User: What is the target?

Expert: It is subunit IIA of a PTS sugar transporter from Leptotrichiaceae, or possibly one domain of it.

User: The target sequence is: MKKITDYLKVETVNLNLEAKDKKAVLKELFEQLQNSSEITDKSKCYEDLLEREKLGSTGIGEGFAIPHAKSDFVKELIMTVGISKNPIEYDAVDGKPVNIFFMFLSPNELSQEYLILLAKISRFIREPNFKSELLSAKSKEEIAEILLSKEED

The starting design, an 85-residue minibinder, is: SEERIRELYRRLLRGIDELPADMLRALAEAIVEFKAKNGPDIDAASPEARRELLREGDRIVQKALDRYQELEAQAAENVRRELAQ

The predicted pose of the binder on its target:
């Protein structure tokens, strides 16, 4: 089975998101990935992300959100990470703002791979120190190393 | 019969598309409930309480994976029945 880091576009990771609100952060995160070769129509893929978020907030609590969508306009599962030094109001389940974003874009193909990856991120959130490790990361490569270390545990 | 098979495939995809949101919501609610019982800081909770949170999360994940398998199996059976007509 592939590891989370196999889907992570490490070069796109943003340790200093500038967005101030939910709409702006979704756009900033999508712009991190939009030039990836896996995306075949930027505008339609972004629309799919927004439509998914309207169905219910992807702010899952503890300062984390997992914005995600299935789309006909992405060829393979890809992921990016965004970190904001300032908390962003995101309508999260626990009513708290969000600092750390994992965004996933997945094709509509029949696959449980997507569920498994979302579940892994959610498990890390329930483990000690994950948030503080990510907030303390000094490079995009360190984000990838943290994720790899947690998955190997 | 091709059109009916395409319709069965679309229904499968819609059912599968709901699973990530449902799973993530259940996982998030488990954390909220855990904090209501054990205090606001997960890291400060007892090792036993933290292990139970992980086990509850694992059960929620397994339920979603089992549902995925059920939806695939239902679709395969429905397609098989359509082809037999």
């Amino acid at each position: 089975m592939k590891k989370i880091t196999d889907y992570l576009k490490v070069e796109t990771v943003n340790l200093n998101l500038e967005a101030k609100d939910k709409k702006a952060v979704l756009k900033e995160l999508f712009e991190q990935l939009q030039n990836s070769s896996e995306i075949t129509d930027k505008s339609k893929c972004y629309e799919d992300l927004l439509e998914r978020e309207k169905l219910g907030s992807t702010g899952i609590g503890e300062g984390f959100a997992i914005p995600h969508a299935k789309s006909d306009f992405v060829k393979e599962l890809i992921m990016t990470v965004g970190i904001s030094k300032n908390p962003i109001e995101y309508d999260a389940v626990d009513g708290k703002p969000v600092n750390i974003f994992f965004m996933f874009l997945s094709p509509n193909e029949l696959s449980q791979e997507y569920l498994i990856l979302l579940a892994k991120i959610s498990r890390f959130i329930r483990e000690p120190n994950f948030k503080s490790e990510l907030l303390s990361a000094k490079s995009k490569e360190e984000i990838a190393e943290i994720l790899l270390s947690k998955e190997e545990d | 019969s091709e059109e009916r098979i395409r319709e069965l495939y679309r229904r499968l995809l819609r059912g599968i598309d709901e699973l990530p949101a449902d799973m993530l919501r259940a996982l998030a609610e488990a954390i909220v409930e855990f904090k209501a019982k054990n205090g606001p800081d997960i890291d400060a909770a007892s090792p036993e309480a933290r292990r139970e949170l992980l086990r509850e999360g694992d059960r929620i994940v397994q339920k979603a994976l089992d549902r995925y398998q059920e939806l695939e199996a239902q679709a395969a059976e429905n397609v098989r029945r359509e082809l037999a007509q």

Where is the site?

Expert: It spans the target's helical stretch from Ser111 to Arg126, strand residues His68 and Lys70, and loops carrying Ile60, Glu62 and Asp94. Every structure and outcome here is computed, with no experiment behind it. Each candidate changes the incumbent, the best binder so far.

User: If the starting design acquires Ala21→Pro, Ile31→Ala and Lys35→Arg, which way does predicted binding move?

Expert: Sharply downward, with no reliable pose. In the binder's first helix, Ile31 rests against target Glu62 and Arg126, and Lys35 pairs with Glu62. Arginine keeps that charge, but alanine removes bulk and proline can disrupt a helix. The causes cannot be separated.

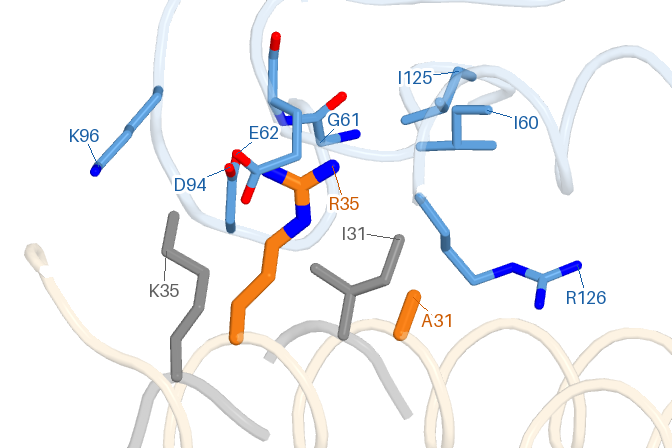
Lys35→Arg and Ile31→Ala are overlaid on the earlier pose near target Glu62 and Arg126, with old side chains gray, new ones orange and target residues blue. The close-ups each come from a single predicted structure, whose polar contacts are dashed; the discussion ignores those that don't recur across predictions.

User: After Pro20→Asp, does the binder hold the target more or less avidly?

Expert: Far less avidly, the predictions suggest. Pro20, in the first helix, nestles against target Tyr114, Leu115 and Leu118. With aspartate no convincing pose emerges, perhaps because this arrangement leaves the charge poorly accommodated.

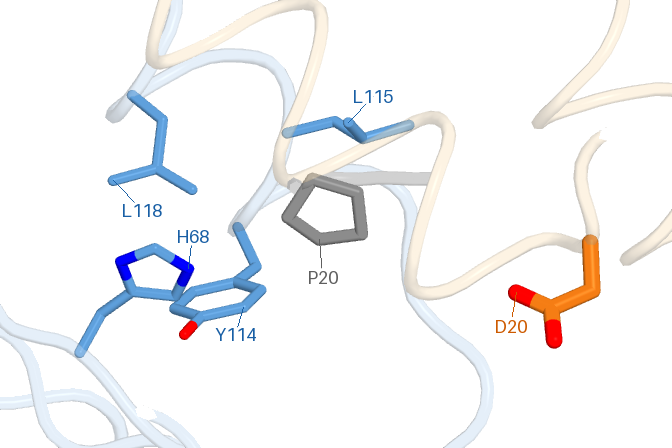
Pro20→Asp is overlaid on the earlier pose beside target Tyr114, Leu115 and Leu118.

User: Would you expect Ala28→Val, Leu65→Phe and Glu72→Met to help engagement?

Expert: No, they should hinder it badly, and the pose becomes uncertain. Binder Ala28 sits against target Ile60 and Val93, while the second helix's Leu65 meets target Leu115 and its Glu72 grazes Leu110. Larger side chains at 28 or 65 may crowd the fit.

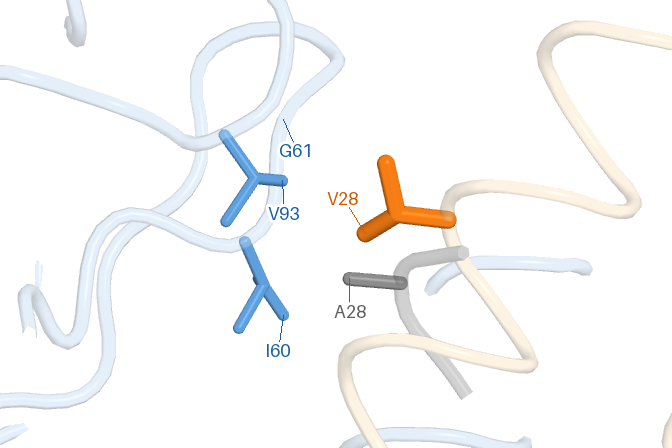
Ala28→Val is shown with target Ile60, Gly61 and Val93.

User: Can a candidate with Ala28→Ser, Gly57→Tyr and Tyr68→Ser out-bind the incumbent?

Expert: No, it is predicted to fall short, without a dependable pose. Tyr68, on the second helix, hydrogen-bonds to the backbone of target Ser111 and Gln112 and leans on Leu115. Serine lacks that reach, though added polarity at binder position 28 or bulk at 57 could also matter.

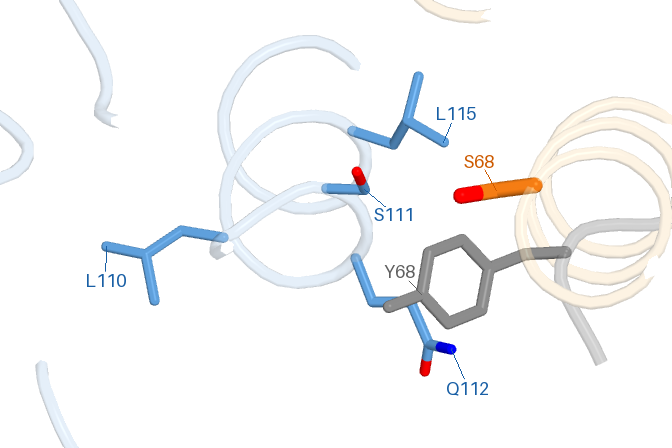
Tyr68→Ser is shown with target Ser111, Gln112 and Leu115.

User: Do Leu12→Phe, Ala64→Trp and Glu72→Trp make a weaker or stronger partner?

Expert: Much weaker, by prediction. Binder Leu12 lies against target Leu110, while Ala64 and Glu72 only brush Leu115 and Leu110 respectively. No settled pose results, so these large rings may simply not fit.

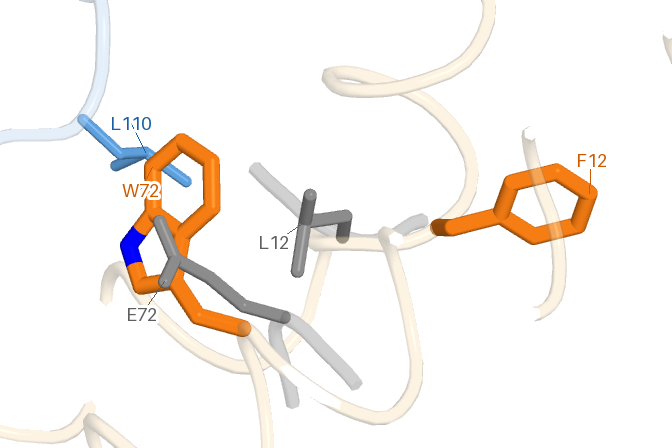
Glu72→Trp and Leu12→Phe are shown with target Leu110.

User: Does a candidate with Leu24→Asn, Val61→Ala and Tyr68→Phe retain, exceed or fall short of the incumbent's binding?

Expert: It falls far short in the modelling, with no trustworthy pose. Binder Leu24 lies loosely near target Ile60, Ile66 and Leu118, and Val61 meets Ala119. The changes reduce nonpolar surface there and remove Tyr68's hydrogen-bonding hydroxyl, any of which could be costly.

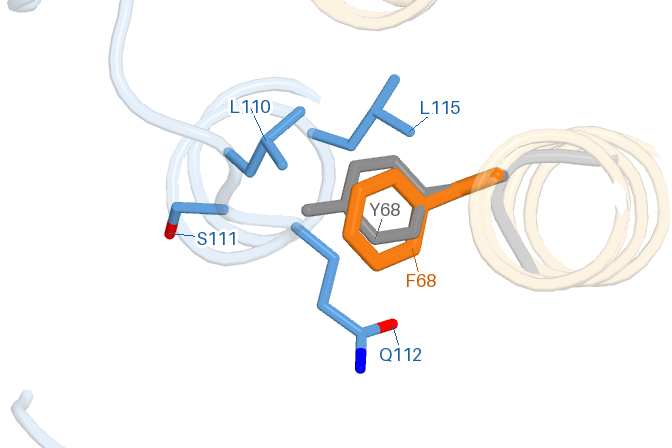
Tyr68→Phe is overlaid on the earlier pose near target Ser111, Gln112 and Leu115.

User: With Tyr68→Gly alone, where does binding go?

Expert: Steeply downward, the predictions say, and no clear pose remains. Glycine offers neither the ring that covers target Leu115 nor the hydroxyl that reaches the target backbone, and it can loosen a helix. This tyrosine appears important.

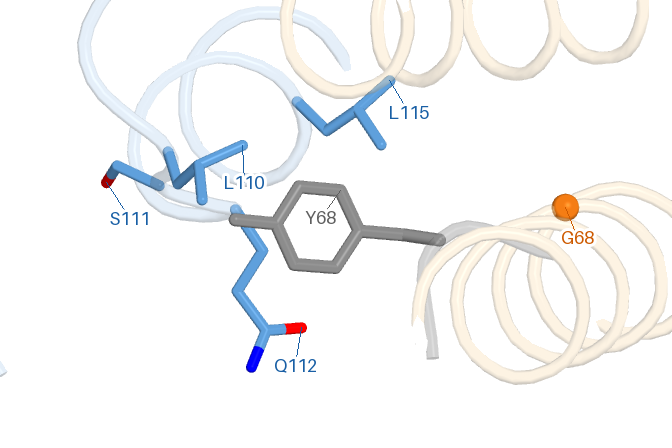
Tyr68→Gly is overlaid on the earlier pose near target Ser111, Gln112 and Leu115.

User: After Asp17→Ser, Leu54→Met and Tyr68→Phe, is binding more or less avid?

Expert: Less avid, as modelled, with an unresolved pose. Serine cannot keep binder Asp17's salt bridge to target Lys70, and position 68 again lacks its hydroxyl. Binder Leu54 bonds to target Arg126 through backbone, so methionine's effect is harder to judge.

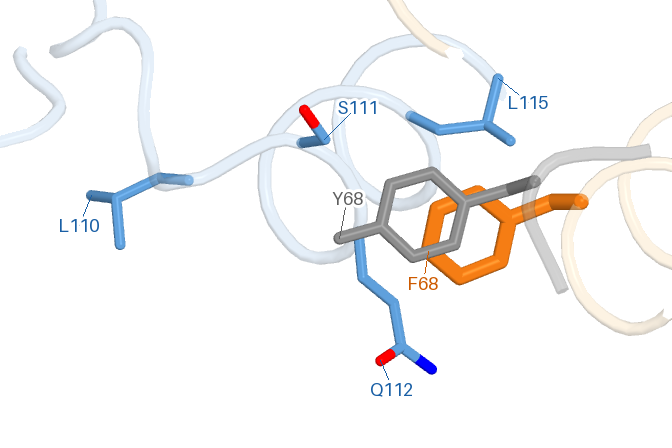
Tyr68→Phe is shown with target Leu110, Ser111, Gln112 and Leu115.

User: Should Leu54→Tyr by itself help the binder engage?

Expert: No, it is expected to hinder engagement. This second-helix position loses its backbone hydrogen bond with target Arg126, and the tyrosine only skims Arg126 and Glu127. In this setting the ring seems to offer little in return.

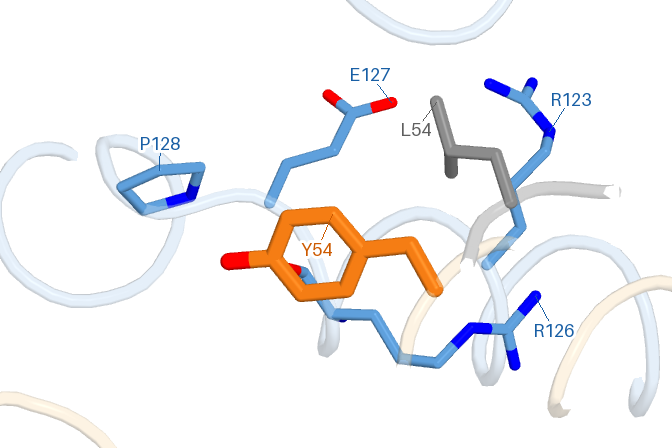
Leu54→Tyr is shown with target Arg126, Glu127 and Pro128.

User: Can Leu54→Tyr together with Gly57→His and Leu65→Val beat the incumbent?

Expert: No, predicted binding is far poorer, and no firm pose appears. Histidine adds bulk where binder Gly57 just reaches target Arg126, and valine shortens the side chain meeting target Leu115. Either may compound the tyrosine's cost.

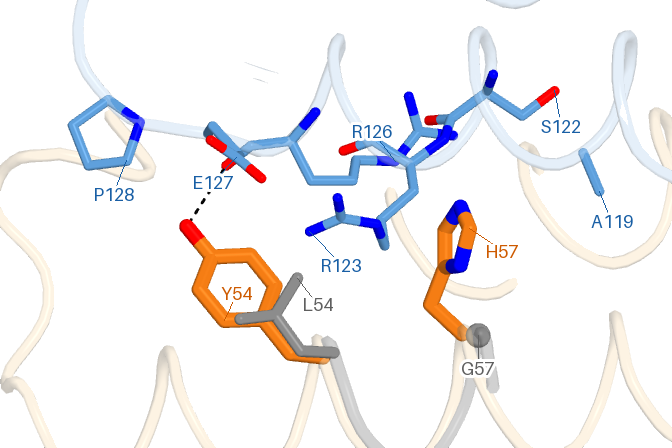
Leu54→Tyr and Gly57→His are shown with target Arg123, Arg126 and Glu127.

User: Is a candidate with Ala28→Met, Leu53→Val and Tyr68→Lys a weaker or stronger partner?

Expert: Far weaker, the modelling indicates, with no credible pose. Methionine may crowd target Ile60 and Val93, valine trims binder Leu53 where it meets target Arg126, and lysine replaces the ring over target Leu115. No single change can be blamed.

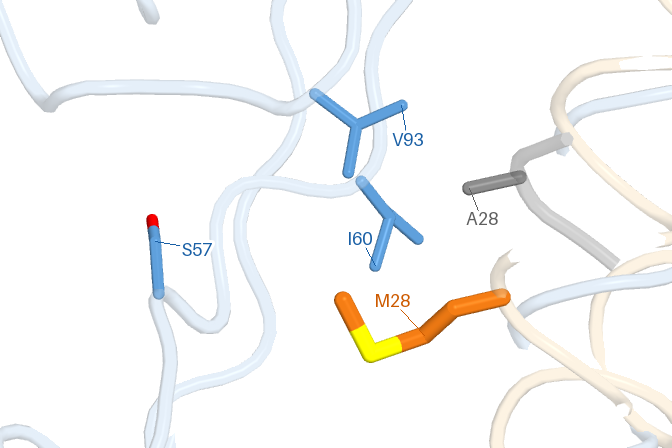
Ala28→Met is overlaid on the earlier pose beside target Ile60 and Val93.

User: Do Pro20→Asp, Lys35→Tyr and Leu54→Tyr retain, exceed or fall short of the incumbent's binding?

Expert: They far exceed it in the predictions, and this becomes the incumbent. Binder Asp20 trades proline's nonpolar contacts for a salt bridge with target Arg52 and hydrogen bonds to His68 and Tyr114. Binder Tyr35 hydrogen-bonds to target Glu62, Asp94 and Lys96, whereas lysine pairs with Glu62 but sits near Lys96's like charge. Binder Tyr54 bonds to the backbone of target Arg126 and Glu127.

The changes at 20 and 54 each hurt alone, so context evidently matters. Tyr35 may enable them, but it is never tested separately.

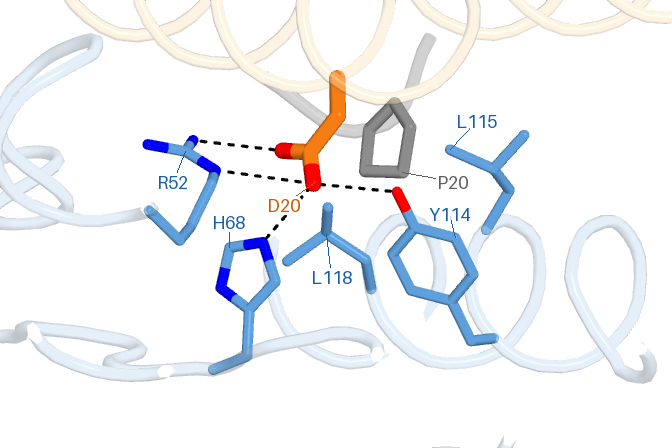
Pro20→Asp is shown with target Arg52, His68 and Tyr114.

User: If this incumbent acquires Leu13→Met, Glu18→His and Tyr54→Phe, which way does binding move?

Expert: A long way down, by prediction, leaving the pose in doubt. Phenylalanine lacks the hydroxyl that probably links binder Tyr54 to the target backbone. However, binder Leu13 also touches target Asn108, and replacing Glu18, which has no consistent contact, alters the charge.

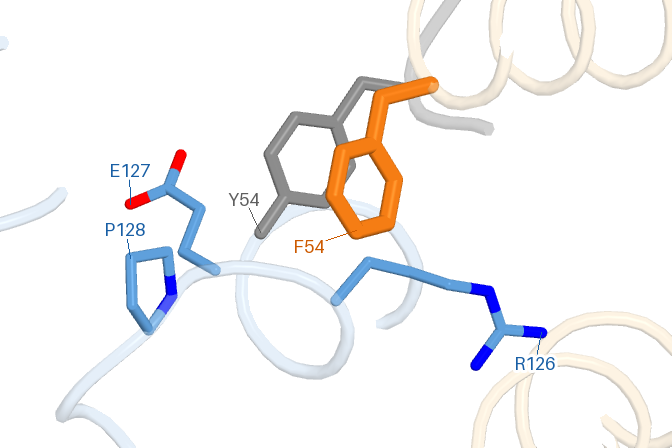
Tyr54→Phe is overlaid on the earlier pose near target Arg126, Glu127 and Pro128.

User: After Asp17→Glu, Asp20→Asn and Leu24→Val, does it bind more or less avidly?

Expert: Much less avidly, as computed, and without a reliable pose. Neutral asparagine cannot form the salt bridge with target Arg52. Valine shortens the reach toward target Thr58 and Leu118, while glutamate lengthens the partner of target Lys70. Each could contribute.

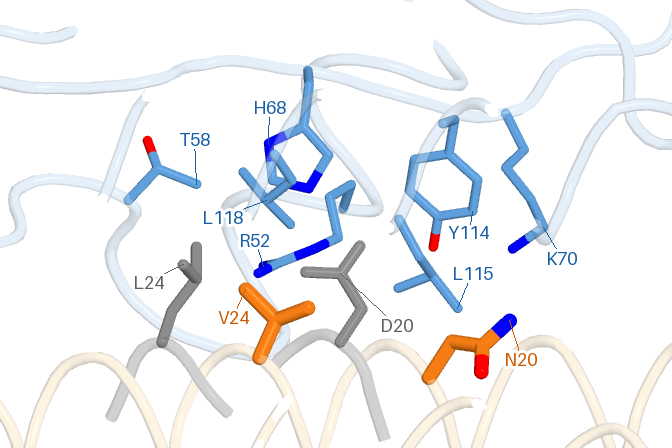
Leu24→Val and Asp20→Asn are overlaid on the earlier pose near target Arg52, Thr58 and Leu118.

User: Would you expect Ile31→Tyr to help?

Expert: No, it should hinder engagement severely. In the incumbent, this first-helix isoleucine makes only glancing contact with target Glu62 and Arg126, which hardly explains why tyrosine yields no convincing pose. The ring may lack room.

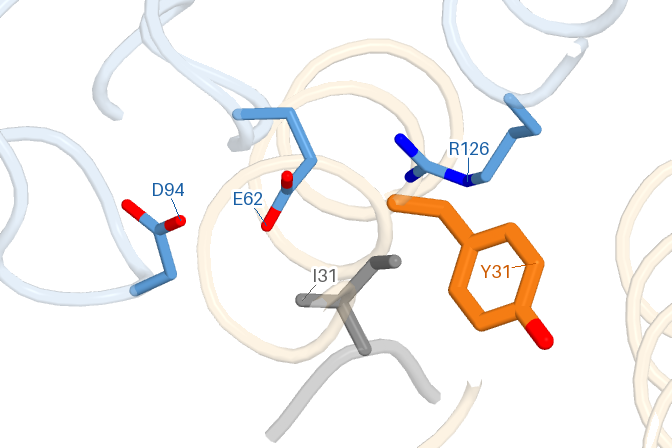
Ile31→Tyr is overlaid on the earlier pose near target Glu62, Asp94 and Arg126.

User: Can the Leu24→Phe candidate out-bind the incumbent?

Expert: Yes, it is predicted to, and it takes over. Phenylalanine keeps leucine's contacts with target Thr58 and Leu118 and adds Ile60, Ile66 and His68, apparently filling a largely nonpolar pocket. The pose shifts: binder Tyr9 gains a hydrogen bond to target Asp72, while binder Asp17 loses its salt bridge to Lys70.

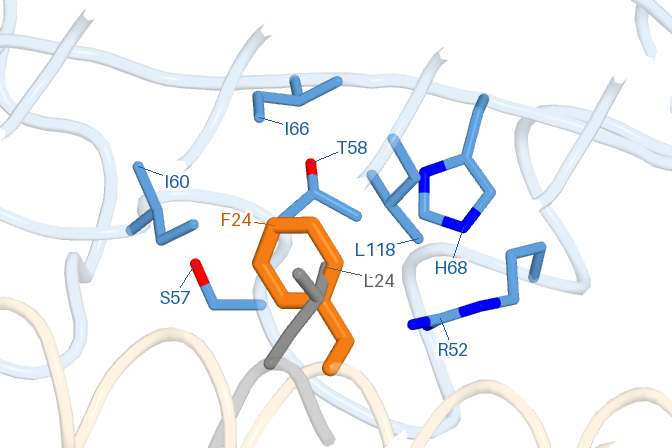
Leu24→Phe is shown with target Thr58, Ile60, Ile66, His68 and Leu118.

User: Do Ala28→Gly, Val32→Ala and Gln69→Asn make a weaker or stronger partner?

Expert: Apparently neither; predicted binding is about level, so the incumbent stays. The smaller first-helix residues loosen contact with target Ile60 and Val93 and give up Asp94. Binder Asn69 keeps contact with target Leu115 and adds a hydrogen bond to Gln112. Gains and losses may cancel.

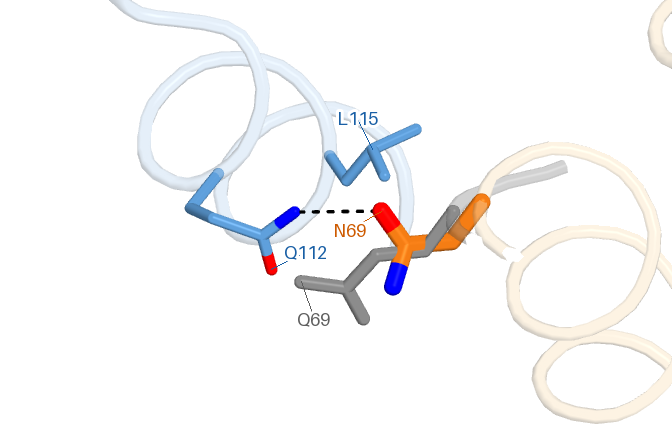
Gln69→Asn is shown with target Gln112 and Leu115.

User: Do Asp43→Gln, Tyr54→Ile and Ala76→Arg retain, exceed or fall short of the incumbent's binding?

Expert: They exceed it, as modelled, and are carried forward. In the shifted incumbent, Tyr54 only rests on target Arg126 and Glu127. Isoleucine fits against Arg123 and Glu127, with a backbone hydrogen bond to Arg126. Binder Arg76 reaches the backbone of target Asn108, beyond alanine's range, while Gln43 remains peripheral. The credit cannot be divided.

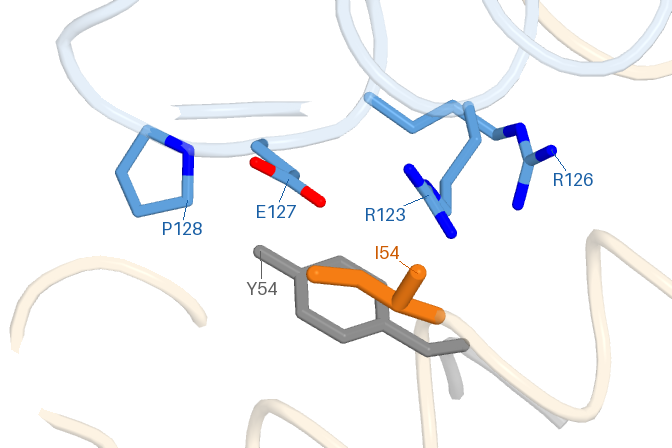
Tyr54→Ile is shown with target Arg123, Arg126 and Glu127.

User: Which design is best overall?

Expert: That last candidate, which has a confidently modelled interface and is predicted to bind far better than the start. It carries Pro20→Asp, Leu24→Phe, Lys35→Tyr, Asp43→Gln, Leu54→Ile and Ala76→Arg.

Its sequence is: SEERIRELYRRLLRGIDELDADMFRALAEAIVEFYAKNGPDIQAASPEARRELIREGDRIVQKALDRYQELEAQARENVRRELAQ

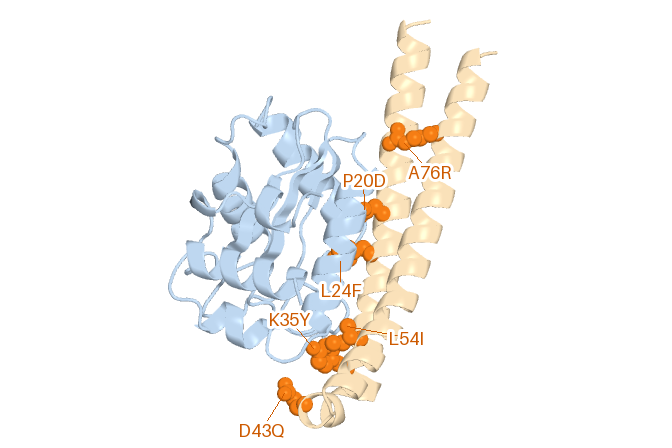
The final complex shows the target in pale blue, the binder in pale orange and side chains differing from the start as orange spheres.

User: What does this target want from a binder?

Expert: The predictions favor a nonpolar center with polar links around it. On the binder's first helix, Phe24 fills the pocket by target Ile60, Ile66 and Leu118, beside a small residue at 28 and an aliphatic one at 31. Binder Asp20 meets target Arg52, His68 and Tyr114, but pays off only in combination. Binder Tyr35 ends up against target Glu62 and Arg126.

On the second helix, they favor Leu65 and Tyr68 over target Leu115, Ile54 against target Arg123 and Glu127, Asp58 paired with target Arg126, and Arg76 reaching the target backbone, though most of these are never tested alone.

The clearest things to avoid are tyrosine at binder position 31 and glycine at 68. Candidates that enlarge 28 or 57, shrink 24 or otherwise replace Tyr68 also fare poorly in the predictions, although other changes always accompany them.